The starting design is a 65-residue helical minibinder that sits with its first, third and fourth helices against eukaryotic translation initiation factor 5A from Cryptococcus. All the structures and binding effects described here are model predictions, and none is an experimental finding.

Target sequence: MRLPIPHHPHLPSSKMAHHPNNDTYPVQFSALKKSNYVVLHNVPCKITDISTKHGEAEVHIVSVDIFTGKKYEDTVPSTQVMQVPNVTHEEYLLASIDDDDVLVLEHGAEGVPKYIKLPPGKLGEQITSNFHMDKTIVVVVLGAMGGEQVVSQKVT

Starting binder: SEVSPEERSAMFERMFAAESEDEFRAYLRELLERVPDSFFEYQFGGAEEFYEMMIDYAEDKFGAQ

This is the structural model for those sequences.
Amino acid sequence: MRLPIPHHPHLPSSKMAHHPNNDTYPVQFSALKKSNYVVLHNVPCKITDISTKHGEAEVHIVSVDIFTGKKYEDTVPSTQVMQVPNVTHEEYLLASIDDDDVLVLEHGAEGVPKYIKLPPGKLGEQITSNFHMDKTIVVVVLGAMGGEQVVSQKVT
Amino acid sequence: SEVSPEERSAMFERMFAAESEDEFRAYLRELLERVPDSFFEYQFGGAEEFYEMMIDYAEDKFGAQ
């Protein structure tokens, strides 16, 4: 009996998501609070401060891009309908790290592997170090508006 | 029977376009019935927290005058 030979799936090495996530939904701004998400300048942001202006007719929003940390500010009518990104946080088992610092991530035994660049900075260094020490690593992937980034790890 | 992202967006749009508290609450109930609780978990702290935020919003919008 002859078993099929597994072939190496080729996925684009660029950071293009395989299924672009343009998922946003409308929310009246006055229903949003600090720590909620909002789309500003076509970028998924997390609200860090909201203050009222001119007798509550307008609000001033301070936020940060959830991927880069870049600060965004805006002043909008309190009645503005805003777009809110569908922000996801999903856990994946780290199966391996490629030669190009690409994480091979698994979600359950039957899932198709996900490929995401090692995050920069201390988190990336700690993931690499823990992996080479044969620790079991679960990473949390932040997803929104076609972007994906590993933002934390859980180590056993 | 998961709703698509497009249908979910339309459900939110209808809810915020509601012209009475009763209409708003009916759309909110439908949204919470058809959209999985997991959708609300990270963004709003959970479906129960989202419900409370929406009720506070509706009471401010419709019940204040």

From the binder's first helix, Pro5 and Arg8 meet target Asp23, the arginine through a salt bridge, while Ser9, Phe12 and Phe16 lie along the strand running from target Tyr25 to Gln28. The third helix brings Phe39, Gln43 and Phe44 to that same tyrosine and puts Tyr42 against target His89. On the fourth, Met53 touches target Lys33, and Tyr57 rests on Gln28 and Ala31.

The first mutant has tryptophan in place of binder Phe44, and it is a better predicted binder. The phenylalanine packs against target Tyr25 and Asn36. Tryptophan keeps the Tyr25 contact, adds a hydrogen bond to it and reaches Val27 and Leu32, so the gain probably comes from a larger ring that covers more nonpolar surface and carries an NH donor. Elsewhere, binder Tyr57 picks up target Ser30, and binder Gln43 loses its hydrogen bond to Asn86. This becomes the best design so far.

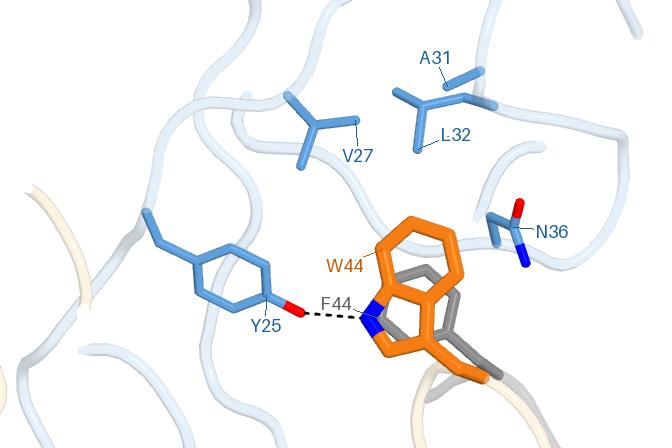
Tryptophan in place of Phe44 near target Tyr25, Val27, Leu32 and Asn36, with the old side chain gray, the new one orange and target residues blue. In every panel, a dashed line is a polar contact in that particular model; a bond that most other predictions lack is treated as absent in the text.

With arginine in place of Met54 on the binder's fourth helix, predicted binding is far weaker. The methionine only grazes target Ala31, and the mutant has no reliable docked position, so the contacts say little about why. A charge may be hard to accommodate here, or the methionine may support the binder's own fold.

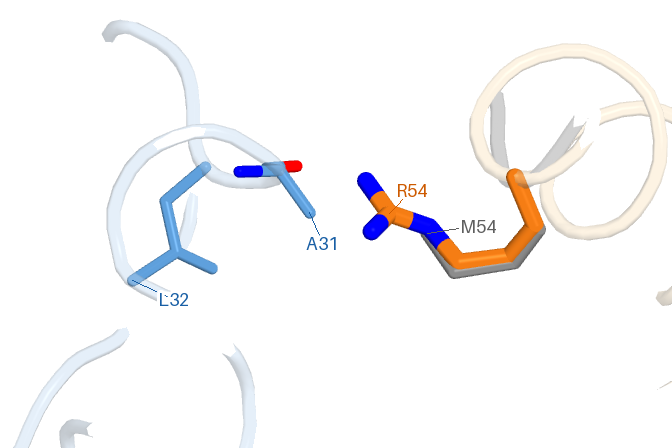
Arginine in place of Met54, overlaid on the earlier pose beside target Ala31 and Leu32.

Methionine in place of binder Phe12 ranks much worse. The phenylalanine lies against target Tyr25 and Pro26, and with methionine the model cannot place the binder with confidence. Both side chains are hydrophobic, but a flexible chain is probably a poor substitute for a flat face resting on two rings.

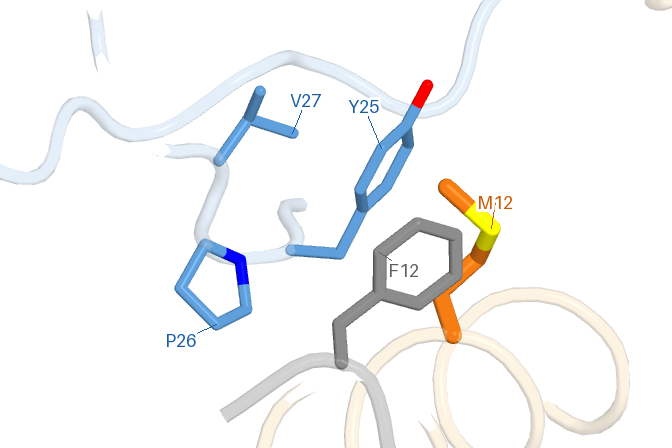
Methionine in place of Phe12, with target Tyr25, Pro26 and Val27.

Valine in place of Phe16, a turn further along the binder's first helix, is expected to reduce affinity sharply. Phe16 spans target Pro26, Val27, Gln28 and Ala31, whereas the mutant has no dependable pose. Valine is likely too short to cover that patch, and its branched shape is also less suited to a helix.

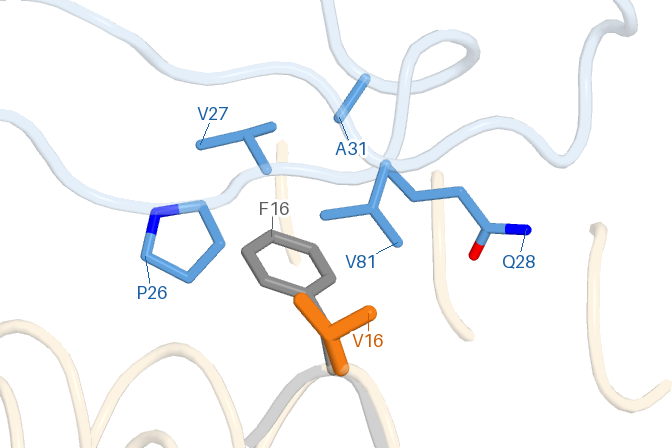
Valine in place of Phe16, near target Pro26, Val27, Gln28 and Ala31.

Leucine in place of binder Phe12 gives a much poorer predicted binder. It still touches target Tyr25 but lets go of Pro26. Binder Ser9 and Trp44 also stop packing on Tyr25, and Phe39 stops packing on Asn86, which suggests that the fit at position 12 helps seat both the first and third helices.

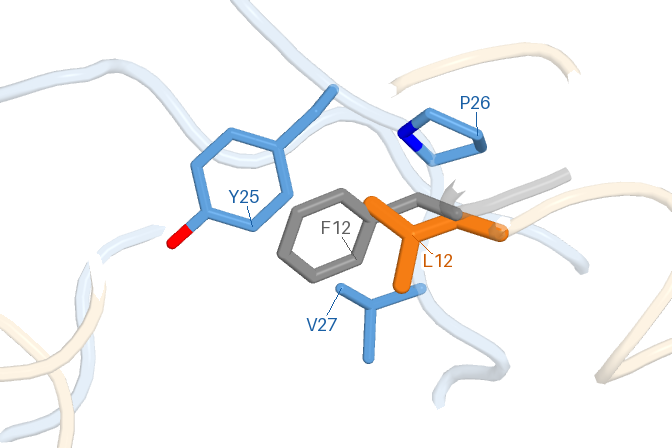
Leucine in place of Phe12, beside target Tyr25, Pro26 and Val27.

The mutant with valine in place of binder Phe12 ranks far worse. The binder docks differently, and residue 12 leaves target Tyr25 and Pro26 for Gln28 and Val81. So small a side chain apparently cannot hold the original arrangement.

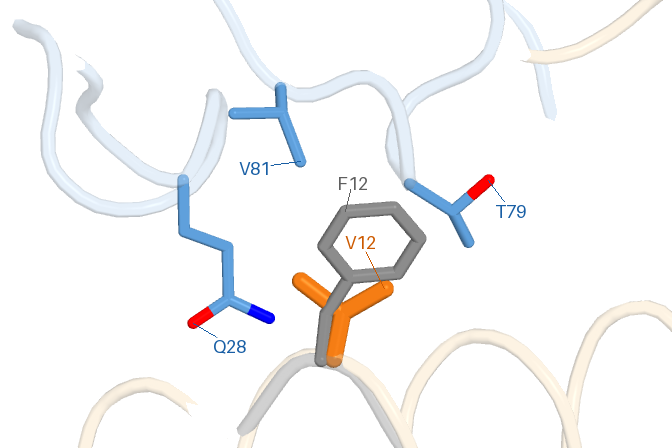
Valine in place of Phe12, with the old binder overlaid on the new pose near target Gln28, Thr79 and Val81.

On the binder's third helix, aspartate in place of Phe39 makes predicted binding much weaker. The phenylalanine packs against target Tyr25 and Asn86, while aspartate makes no lasting contact, and Trp44 loses its packing on Tyr25 too. A short, charged group that favors water seems unable to do the ring's job.

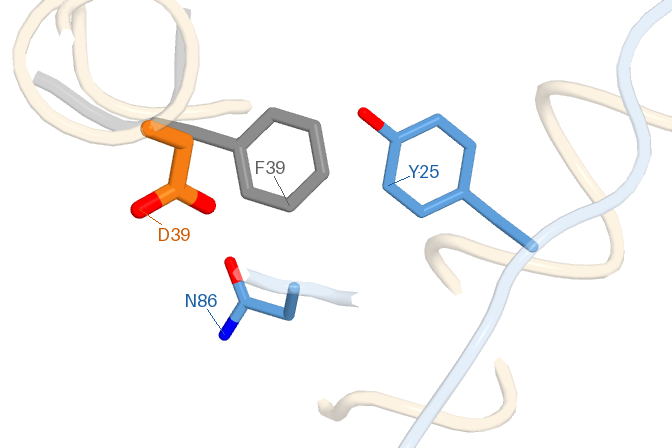
Aspartate in place of Phe39, with target Tyr25 and Asn86.

Leucine in place of binder Phe39 is expected to cut affinity heavily. It touches target Tyr25 and Asn86 just as phenylalanine does, but binder Ser9 and Trp44 no longer pack on Tyr25, and Ser9 instead hydrogen-bonds to the backbone of target Thr24. The aromatic shape may be what keeps the neighboring side chains arranged around the tyrosine.

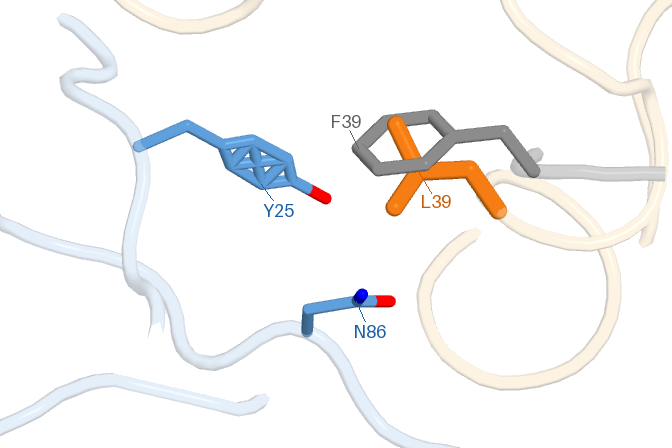
Leucine in place of Phe39, next to target Tyr25 and Asn86.

Tryptophan in place of binder Phe12 makes for a far poorer predicted binder. Where phenylalanine sits on target Tyr25 and Pro26, the double ring yields no trustworthy pose. It may be too bulky, which would mean this site limits size from above as well as below.

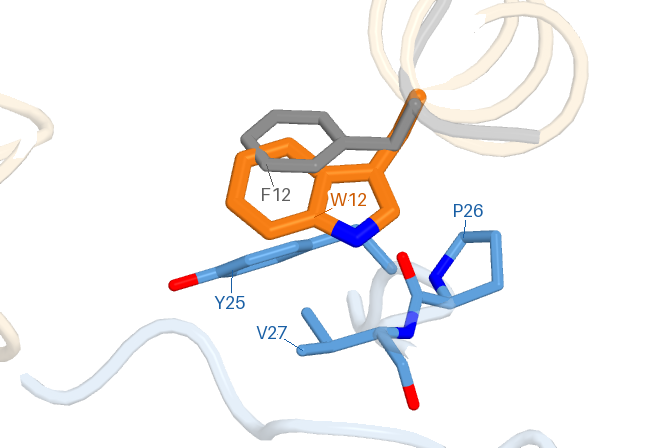
Tryptophan in place of Phe12, overlaid on the earlier pose with target Tyr25, Pro26 and Val27.

With lysine in place of binder Phe39, the design ranks much worse. Packing against target Tyr25 and Asn86 dwindles to a faint touch on Asn86. Since both charges and a plain hydrophobe all fare badly here, the position appears to need the phenyl ring itself.

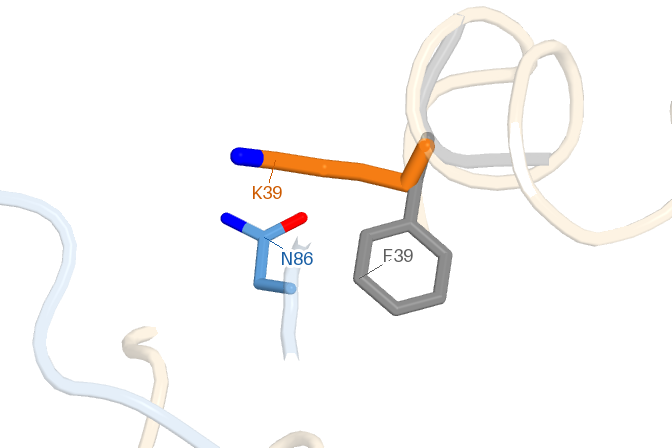
Lysine in place of Phe39, with the old binder overlaid on the new pose beside target Asn86.

Asparagine in place of Tyr42, on the binder's third helix, is expected to enhance affinity. In the best design so far, the tyrosine hydrogen-bonds to target Tyr37 and His89 and packs against both of them and Val87. Asparagine trades all that for a hydrogen bond to the His89 backbone, and binder Gln43 regains its hydrogen bond to Asn86. A shorter list of contacts can evidently go with a better outcome, perhaps because the small amide lets the helix settle more comfortably against the target. The swap joins Trp44 in the new best design so far.

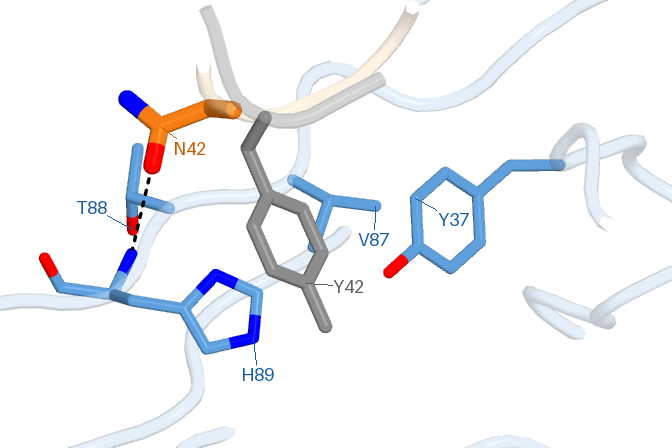
Asparagine in place of Tyr42, near target Tyr37, Val87, Thr88 and His89.

Predicted binding is far weaker with tyrosine in place of binder Phe12. The ring still meets target Tyr25, Pro26 and Val27, but the third helix changes its contacts. Binder Gln43 gives up its hydrogen bond and packing with Tyr25 and engages Asn36, while Asn42 moves its backbone hydrogen bond from His89 to Val87. The added hydroxyl plausibly crowds a site that fits phenylalanine closely, as the other swaps here also suggest.

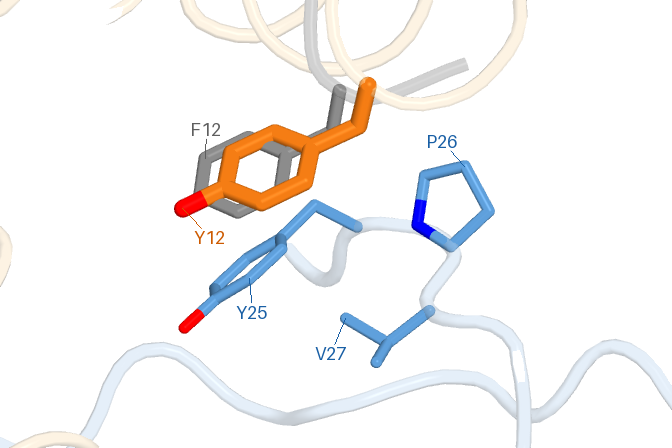
Tyrosine in place of Phe12, against target Tyr25, Pro26 and Val27.

Asparagine in place of binder Gln43 ranks about the same. The shorter amide no longer reaches target Tyr25, but it keeps the Asn86 hydrogen bond, still packs on Asn86 and Val87, and adds a bond to the Val87 backbone. The loss and gain may balance, and Gln43 stays.

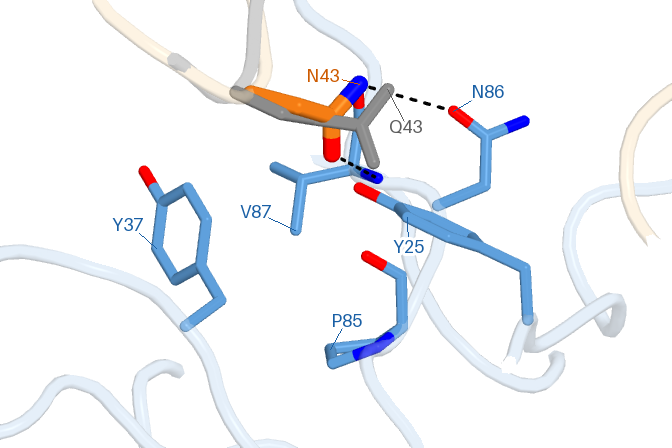
Asparagine in place of Gln43, among target Tyr25, Tyr37, Pro85, Asn86 and Val87.

Glutamate in place of Asp60, on the binder's fourth helix, leaves predicted binding essentially unchanged. Neither residue holds a contact with the target and the charge is the same, so there is little for the swap to alter. It is not carried forward.

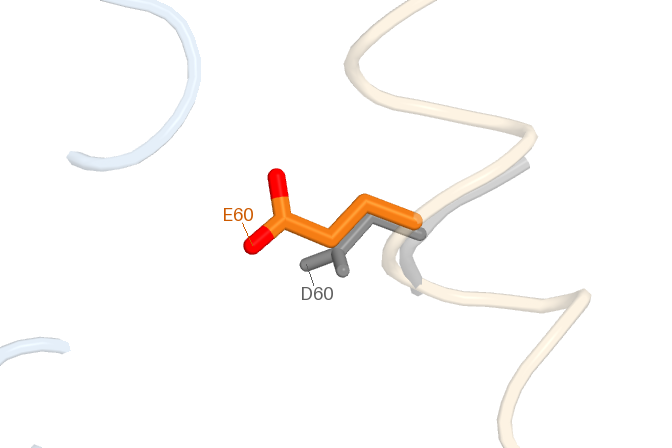
Glutamate in place of Asp60, with no target residue near enough to show.

The mutant with proline in place of binder Ala47 is neither a better nor a poorer predicted binder. Neither side chain engages the target. Proline often disrupts helices, but this position is near the beginning of the fourth helix, where it is usually easier to accommodate. Ala47 is retained.

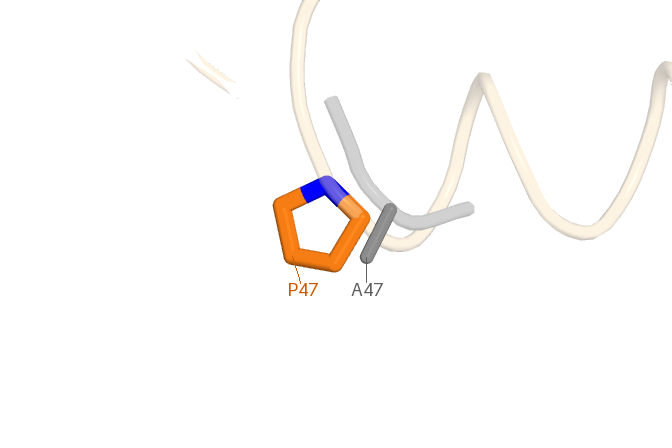
Proline in place of Ala47, with no target residue close by.

Alanine in place of Ser9, on the binder's first helix, is expected to have little effect on affinity. Both small residues pack against target Tyr25, so the serine hydroxyl seems dispensable. The best design so far keeps its serine.

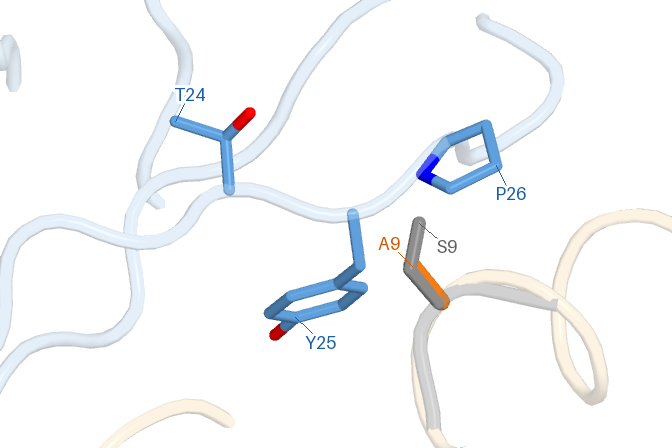
Alanine in place of Ser9, beside target Thr24, Tyr25 and Pro26.

With alanine in place of binder Glu13, the design ranks roughly level with the best so far. Either residue just brushes target Pro26, suggesting that the glutamate's charge adds little at this edge of the interface. The swap is left out.

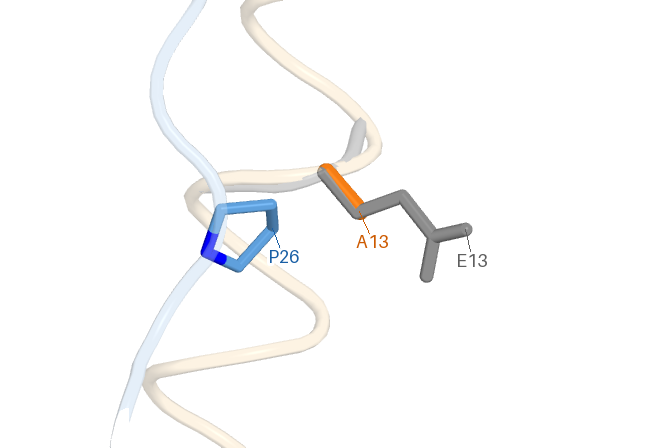
Alanine in place of Glu13, with the old binder overlaid on the new pose near target Pro26.

The best design overall carries two swaps, tryptophan in place of Phe44 and asparagine in place of Tyr42. It is a far better predicted binder than the starting design, and its interface is modelled with confidence.

Final binder: SEVSPEERSAMFERMFAAESEDEFRAYLRELLERVPDSFFENQWGGAEEFYEMMIDYAEDKFGAQ

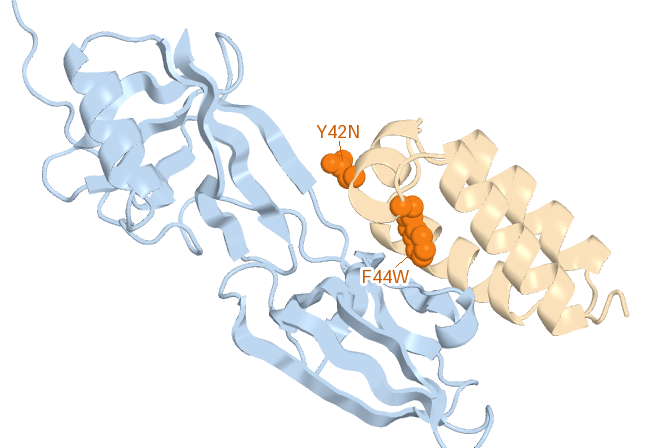
The final complex, with the target pale blue, the binder pale orange and the side chains that differ from the start as orange spheres.

Against this target, the predictions favor an aromatic cluster around Tyr25 and the strand that follows it. That means phenylalanine at binder positions 12 and 39, a large ring like Phe16 over target Val27, Gln28 and Ala31, and tryptophan at 44 to hydrogen-bond with Tyr25 while reaching Leu32. Along target Asn86 to His89 they favor amides, with asparagine at binder position 42 and either glutamine or asparagine at 43. Binder positions 9, 13, 47 and 60 each tolerate the swap tried, while the Arg8 salt bridge and the Met53 and Tyr57 contacts persist but are untested. The changes predicted to hurt are shrinking, enlarging or hydroxylating Phe12, putting an aliphatic or charged residue at 39, cutting Phe16 down to valine, and placing arginine at 54.